Engineer: The site on this DUF951 domain-containing protein from Streptococcaceae mixes acidic, basic and nonpolar side chains across strands and loops. How does an antibody Fv fit a surface where attraction and repulsion lie so close together?

The target is: MESYDLGNFVEMKKPHACKIKSTGKHANRFEITRLGADIKLRCSNCEHEIMMSRWEFERKMKKIL

The starting Fv is: VH: EVQLVQSGAEVKKPGSSVKVSCKASGGPVFSLSISWVRQAPGQGLEWMGVIYPTIELINYAQKFQGRVTITADESTSTAYMELSSLRSEDTAVYYCARRGLDLRTKRIELYWGQGTLVTVSS VL: NFMLTQPHSVSESPGKTVTISCTRSSGSITDKYVQWYQQRPGSAPTTVIYDDNKRASGVPDRFSGSIDSSSNSASLTISGLKTEDEADYYCQSFDASIKDKVFGGGTKLTVL

Predicted structure:
Amino acid sequence: MESYDLGNFVEMKKPHACKIKSTGKHANRFEITRLGADIKLRCSNCEHEIMMSRWEFERKMKKIL
Amino acid sequence: EVQLVQSGAEVKKPGSSVKVSCKASGGPVFSLSISWVRQAPGQGLEWMGVIYPTIELINYAQKFQGRVTITADESTSTAYMELSSLRSEDTAVYYCARRGLDLRTKRIELYWGQGTLVTVSS
Amino acid sequence: NFMLTQPHSVSESPGKTVTISCTRSSGSITDKYVQWYQQRPGSAPTTVIYDDNKRASGVPDRFSGSIDSSSNSASLTISGLKTEDEADYYCQSFDASIKDKVFGGGTKLTVL
């Protein structure tokens, strides 16, 4: 697993439901906004925030950008 | 100690374009996003758009779609906003705002430039 | 699309507490984070509260942000008012349907 920290952007294995207006593709760029016992991810396209455990994040994360 | 320094005031004729710059200096800061906000005389704040340089994402406010272009040059820590087809109602102070990671403190920091007055007059 | 409505002006005496409201016209205030900005006369805005209730660096703890879902509003509360708090205050949220940031109309705070 690549190391990750606050302010990194990540791709998830499954894209978010929201779509980028200019391309029509599902957004898949999340900012790590909290890095504690839980991790918060913020979609850069729609600003929706997801919280999950570190274990769940490491399972669902595809790539550190 | 991080500062956002914007380019100087400009006087423009209707129908022309303006390009305002916003340079970050004074510390090791990683920019997460850069937004542009304007304020007409005596009026409130109005959002124009945002760029996320490292993930190549740009969103323009619906009102400015087609007239505004926002770019960033990470090598110089400078962002730009260009507004075309200027009208008198575009007279405003234009601000840049950065959401950045201060690499020394590991904190998210929120910075504003000093503003750039653009006057559009016939 | 939604609007954020703020009172046009509020005033209060030094040492007292003031609350500035920010009401969302449609959809829930809890859908997206609310930011608060301070703009002193002749100056650029500065961020005082981000993500509903987090203080920006250097902002005193007498500034606080809160959300009230029952009134569909956000609030900026300033306790121990000082004359330097006299400024315009703007709330801001995000409209995901159009991908635009939405500002309230601003509130002029006078400290008498």
């Amino acid at each position: 697993m690549e190391s990750y920290d606050l302010g990194n952007f990540v791709e998830m294995k499954k894209p978010h439901a929201c779509k980028i207006k200019s391309t029509g593709k599902h957004a898949n760029r999340f900012e790590i906004t909290r890095l504690g016992a839980d991790i918060k991810l913020r979609c850069s396209n729609c600003e929706h925030e997801i919280m999950m455990s570190r274990w769940e994040f490491e399972r669902k994360m595809k790539k550190i950008l | 100690e991080v500062q956002l320094v914007q380019s100087g005031a400009e006087v423009k004729k209707p129908g022309s374009s303006v390009k305002v710059s916003c340079k970050a200096s004074g510390g090791p800061v990683f920019s997460l996003s850069i937004s542009w906000v304007r304020q007409a005389p005596g009026q409130g704040l109005e959002w124009m758009g945002v760029i996320y340089p490292t993930i190549e994402l740009i969103n323009y406010a619906q009102k400015f779609q087609g007239r505004v272009t926002i770019t960033a040059d990470e090598s110089t820590s400078t962002a730009y906003m260009e507004l075309s087809s200027l009208r008198s109602e575009d007279t405003a102070v234009y601000y840049c705002a950065r959401r950045g990671l201060d690499l020394r403190t590991k904190r998210i920091e929120l910075y504003w430039g000093q503003g750039t007055l653009v006057t559009v007059s016939s | 699309n939604f609007m954020l409505t703020q009172p046009h002006s509020v005033s209060e005496s030094p040492g007292k507490t003031v609350t500035i409201s920010c009401t969302r016209s449609s959809g829930s205030i809890t859908d997206k984070y609310v930011q608060w900005y301070q703009q002193r006369p002749g100056s650029a805005p500065t961020t005082v509260i981000y993500d509903d209730n987090k203080r920006a660096s250097g902002v005193p703890d007498r500034f606080s942000g809160s959300i009230d879902s029952s009134s569909n509003s956000a609030s900026l509360t300033i306790s121990g008012l000082k004359t330097e708090d006299e400024a315009d205050y703007y709330c801001q949220s995000f409209d995901a349907s159009i991908k635009d940031k939405v500002f309230g109309g601003g509130t002029k705070l006078t400290v008498l």

Analyst: The structures and binding outcomes here are all computed, and none has been measured. Numbering runs sequentially along each chain. Antibody residues are marked heavy-chain or light-chain, and all others are the target's. Each candidate is compared with the template, the best design so far.

Engineer: Does light-chain Y33→K make the association less stable?

Analyst: No, it is predicted to become more stable, and this becomes the template. The CDR-L1 tyrosine rests against R42 and E49 and hydrogen-bonds to E49. Lysine forms a salt bridge with E49 instead, which apparently outweighs having the positive K40 nearby.

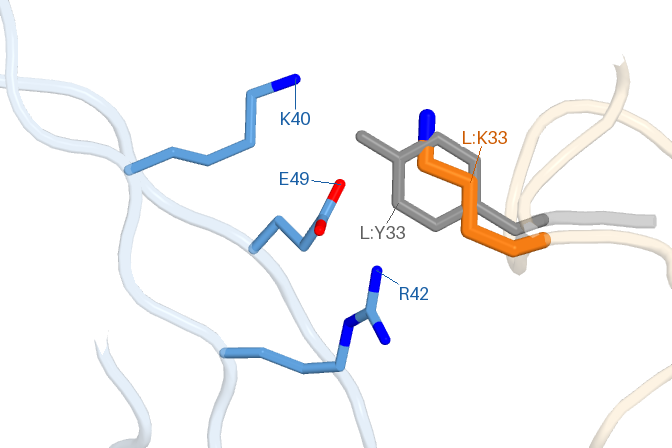
Light-chain Y33→K, with the old side chain gray, the new one orange, and target K40, R42 and E49 blue. Each close-up shows one of several predicted models, with close polar atoms joined by dashes; only those that persist from model to model count as bonds in the text.

Engineer: How would binding shift with heavy-chain L57→V/N59→P?

Analyst: It is expected to weaken greatly, so the template stays. In CDR-H2, leucine lies against I20, S44 and N45, while asparagine hydrogen-bonds to N45. The shorter valine only grazes R29 and S44, and proline makes no lasting contact. Losing hold of these loop residues is a likely cause, though the two replacements cannot be judged separately.

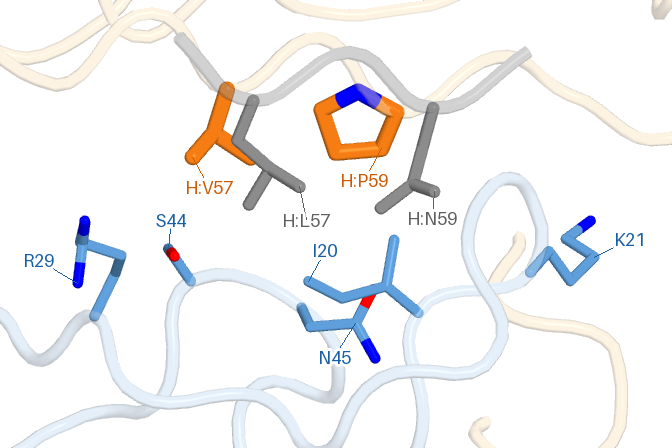
Heavy-chain L57→V/N59→P with target I20, K21, R29, S44 and N45.

Engineer: Would heavy-chain K106→R outcompete the template?

Analyst: Plausibly not; the predictions are evenly matched, and the template stands. This CDR-H3 lysine has no steady partner, whereas arginine forms a salt bridge with D5. The attraction may only just repay the cost of taking both charges away from water.

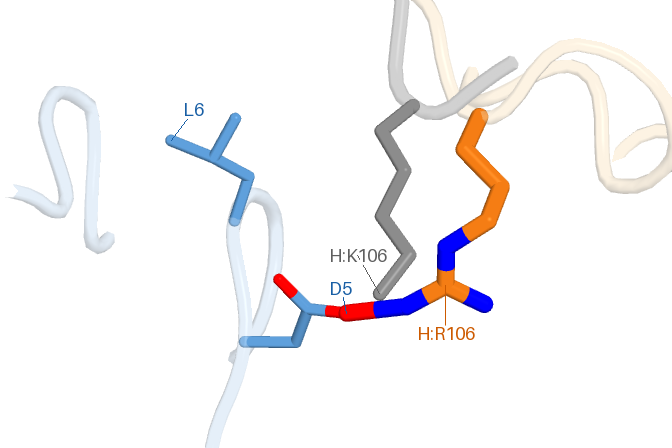
Heavy-chain K106→R with target D5 and L6.

Engineer: Is heavy-chain L57→P/light-chain I98→T a stronger binder, a weaker one, or no different?

Analyst: A weaker one, as modelled, so it is dropped. Proline merely brushes I20 and S22, giving up leucine's packing. In CDR-L3, the backbone hydrogen bond from light-chain I98 to K21 disappears. Heavy-chain L32 and Y52 also lose F9, so the disturbance seems to spread, and either replacement could be responsible.

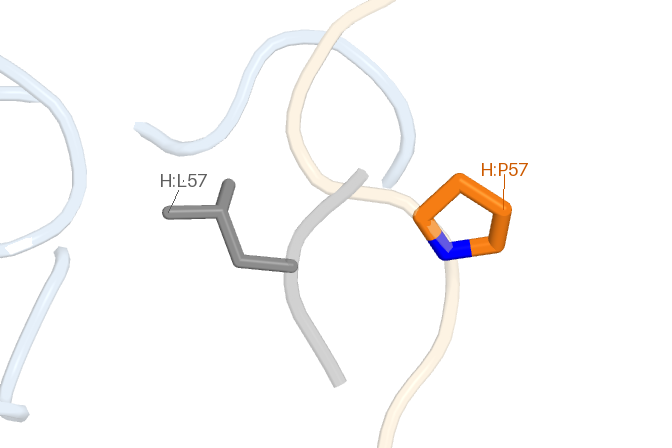
Heavy-chain L57→P, with the old binder laid onto the new pose.

Engineer: After heavy-chain L32→N, does binding go down?

Analyst: No, predicted binding stays level, and the template keeps leucine. This CDR-H1 residue sits against G7 and F9, which asparagine hardly reaches. That suggests close packing here is dispensable.

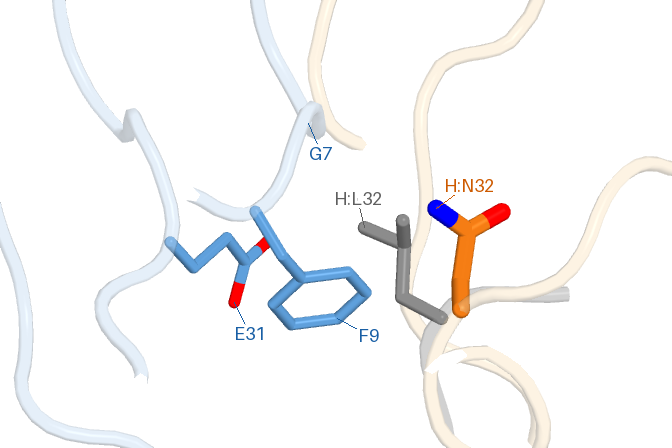
Heavy-chain L32→N with target G7, F9 and E31.

Engineer: Is heavy-chain L57→H/light-chain D51→E affinity-enhancing, affinity-reducing or affinity-neutral?

Analyst: Affinity-neutral in the predictions, so neither is kept. Histidine covers I20, S44 and N45 as leucine does, and glutamate in CDR-L2 preserves aspartate's salt bridge with R42. Heavy-chain I55 additionally reaches L65. Both new side chains appear able to do their predecessors' jobs.

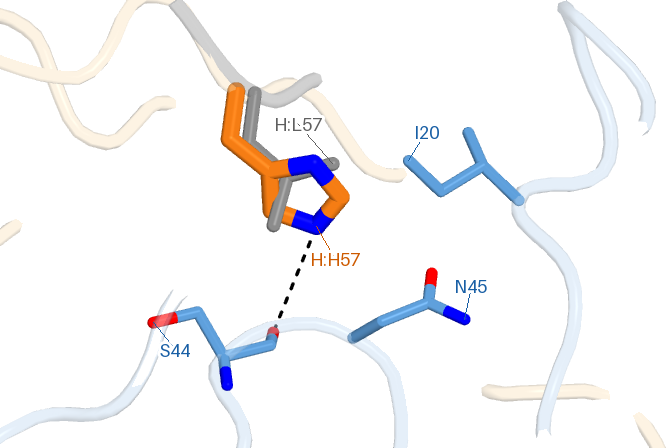
Heavy-chain L57→H with target I20, S44 and N45.

Engineer: Does light-chain K99→L destabilise the association?

Analyst: No, the modelled association becomes more stable, and the replacement joins the template. Both side chains at this CDR-L3 position lie against K21, N45 and C46, so the contacts alone do not explain the gain. Leucine may fill the same space without holding a positive charge near K21.

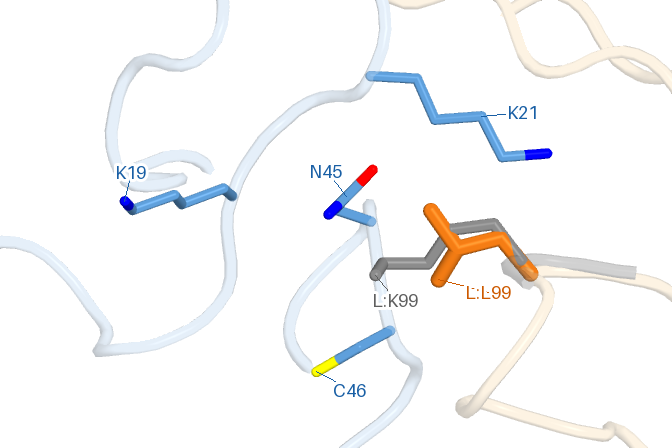
Light-chain K99→L with target K19, K21, N45 and C46.

Engineer: How would binding shift if this template took on heavy-chain K106→R?

Analyst: It is not expected to shift, and lysine stays. Arginine again pairs with D5 where lysine has no lasting contact, and again that salt bridge seems insufficient by itself.

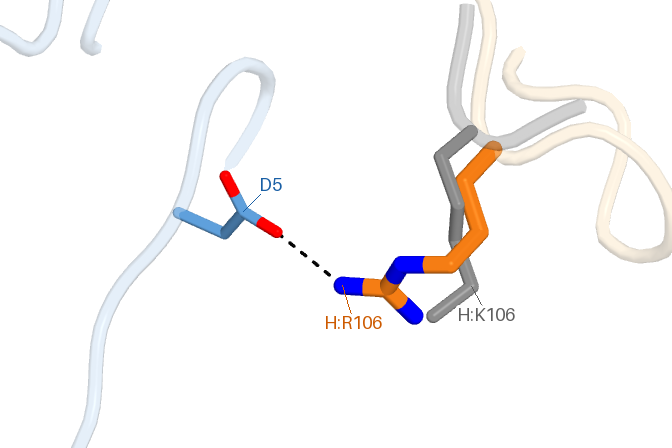
Heavy-chain K106→R with target D5.

Engineer: Would a candidate with heavy-chain L32→D outcompete the template?

Analyst: No, it is predicted to lose, so leucine remains. Aspartate still touches F9, but loses G7 and sits near the negative E31. Elsewhere, heavy-chain K106 gains a salt bridge with D5. Since the similarly sized but neutral asparagine is tolerated here, charge repulsion is the likelier problem.

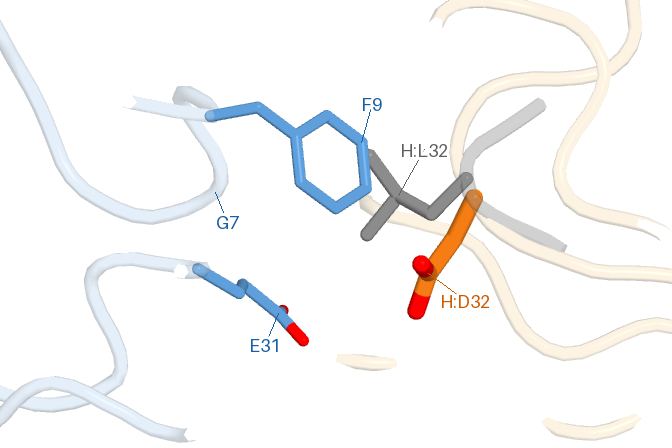
Heavy-chain L32→D with target G7, F9 and E31.

Engineer: Where does heavy-chain I55→V/light-chain K32→S belong: stronger, weaker or unchanged?

Analyst: Among the predicted weaker binders, so the template holds. Valine in CDR-H2 keeps isoleucine's contacts with F9 and R29 and adds a backbone hydrogen bond to R29. Serine in CDR-L1 loses lysine's packing against E47. Meanwhile, heavy-chain T54 gains F9 and L65, and heavy-chain Y52 loses S44. Removing a long, positive side chain beside E47 may be costly, but that effect is not isolated.

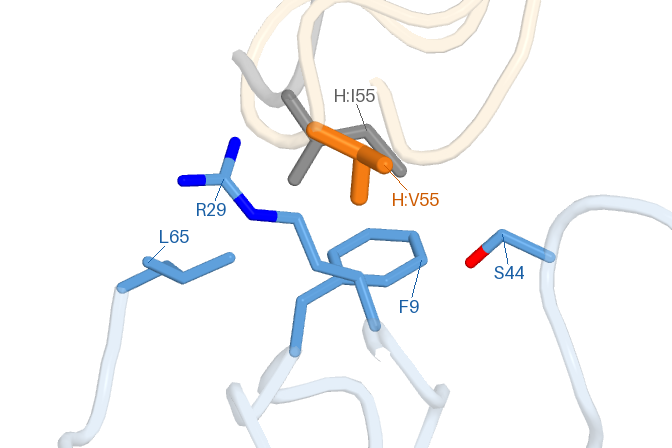
Heavy-chain I55→V with target F9, R29, S44 and L65.

Engineer: Does binding fall after light-chain F94→N?

Analyst: Yes, computed binding falls sharply, and phenylalanine is retained. Its ring in CDR-L3 lies against C46 and E47, whereas asparagine offers only a hydrogen bond to E47. The pose shifts, and heavy-chain contacts rearrange: heavy-chain L32 leaves F9, for example, while heavy-chain I108 meets L6. The ring probably helps seat the whole Fv in a way a small polar group cannot.

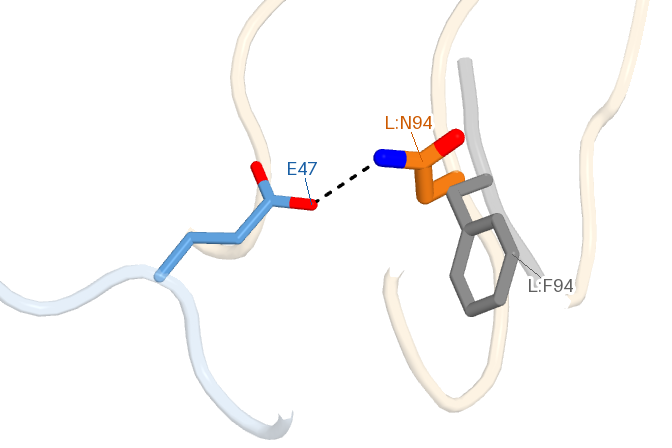
Light-chain F94→N with target E47, the old binder laid onto the new pose.

Engineer: How would you categorise the effect of heavy-chain Y52→A/light-chain A96→Y on affinity?

Analyst: As predicted to be neutral, leaving the template unchanged. The CDR-H2 tyrosine packs against F9 and S44, while alanine just skims F9. The CDR-L3 position scarcely touches C46 before or after. Light-chain K32 loses E47, and light-chain K33 loses both its bridge to E49 and its proximity to K40. New heavy-chain packing against F9, E31 and R42 may compensate.

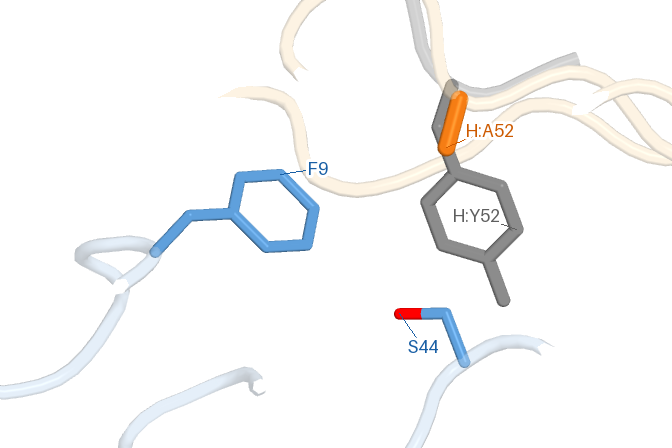
Heavy-chain Y52→A with target F9 and S44.

Engineer: Does heavy-chain T54→V make the complex less stable?

Analyst: No, modelled stability is about the same, and threonine stays. Valine turns a glancing CDR-H2 contact with F9 into real packing, as suits a nonpolar side chain, but this seems to add little.

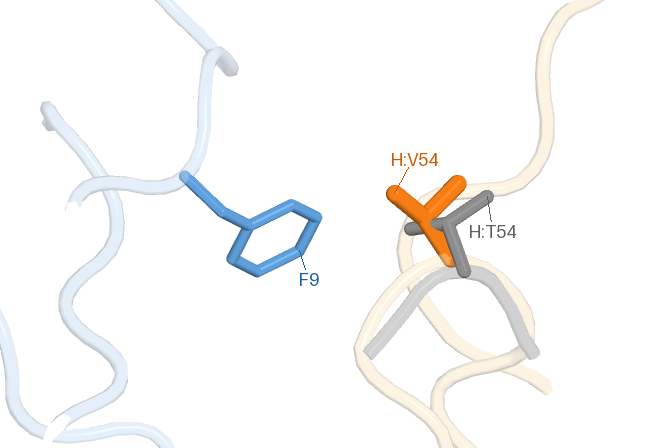
Heavy-chain T54→V with target F9.

Engineer: Which way would binding move with heavy-chain Y52→R?

Analyst: It is predicted to weaken, so tyrosine is kept. Arginine retains the packing against F9 and S44, adding a hydrogen bond to the S44 backbone and a salt bridge with E47. Heavy-chain T54 also gains F9. These contacts do not explain the loss. Because the candidate with alanine here holds level, the cost may come from partly burying a charge more than from losing the ring.

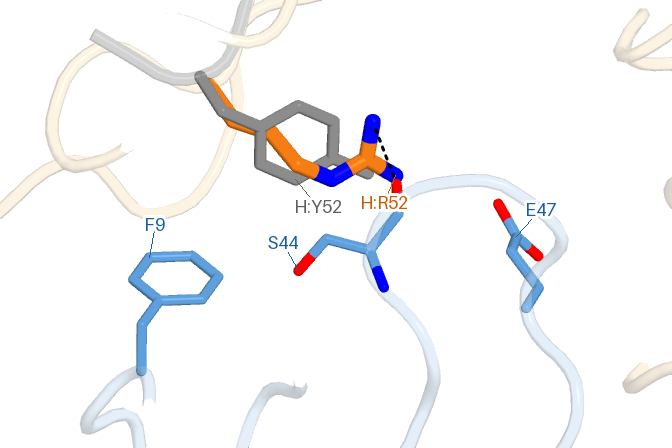
Heavy-chain Y52→R with target F9, S44 and E47.

Engineer: Would heavy-chain K106→R/light-chain D100→E outcompete the template?

Analyst: Yes, it is predicted to, and both are carried forward. Unlike the unpartnered lysine, arginine bridges to D5 and now also rests against L6. In CDR-L3, aspartate grazes K21, while glutamate has no steady contact. Heavy-chain L101 gains L6, and R42 trades its salt bridge with light-chain D51 for a hydrogen bond with heavy-chain Y52 and packing with heavy-chain R99. Arginine alone is neutral, so glutamate seems to contribute indirectly, though whether it needs the arginine is unknown.

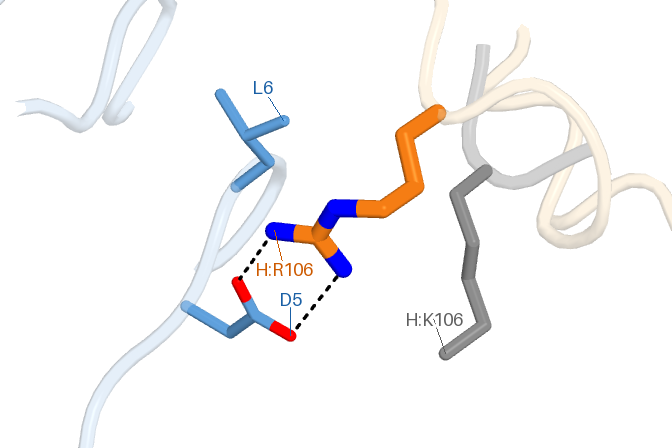
Heavy-chain K106→R with target D5 and L6, the old binder laid onto the new pose.

Engineer: Which design is best overall?

Analyst: The one carrying heavy-chain K106→R and light-chain Y33→K/K99→L/D100→E. It is predicted to bind far better than the starting Fv, with a confidently modelled interface.

Its sequence is: VH: EVQLVQSGAEVKKPGSSVKVSCKASGGPVFSLSISWVRQAPGQGLEWMGVIYPTIELINYAQKFQGRVTITADESTSTAYMELSSLRSEDTAVYYCARRGLDLRTRRIELYWGQGTLVTVSS VL: NFMLTQPHSVSESPGKTVTISCTRSSGSITDKKVQWYQQRPGSAPTTVIYDDNKRASGVPDRFSGSIDSSSNSASLTISGLKTEDEADYYCQSFDASILEKVFGGGTKLTVL

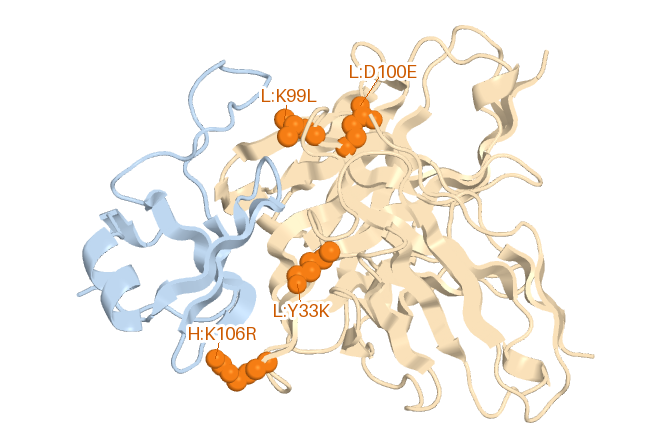
The final complex, with the target pale blue, the binder pale orange, and side chains that differ from the start as orange spheres.

Engineer: What does this target want from a binder?

Analyst: The predictions favor nonpolar packing around N45, C46 and E47, from an aromatic ring at light-chain 94 and leucine at light-chain 99. They also favor lysine at light-chain 33, facing E49. Paired replacements suggest keeping a substantial side chain, such as leucine or histidine, at heavy-chain 57, and a hydrogen-bonding asparagine at heavy-chain 59. Heavy-chain L32, Y52 and I55 cover F9 with some latitude, while heavy-chain R99 pairs with E31 but is never varied. Arginine at heavy-chain 106 comes out ahead only alongside glutamate at light-chain 100.

The predictions disfavor a small polar residue at light-chain 94, an acid at heavy-chain 32 and arginine at heavy-chain 52. Less certainly, they argue against proline at heavy-chain 57 or 59 and against shortening light-chain K32. An added salt bridge or hydrogen bond does not reliably improve predicted binding, so weigh each against nearby charges and any packing it displaces.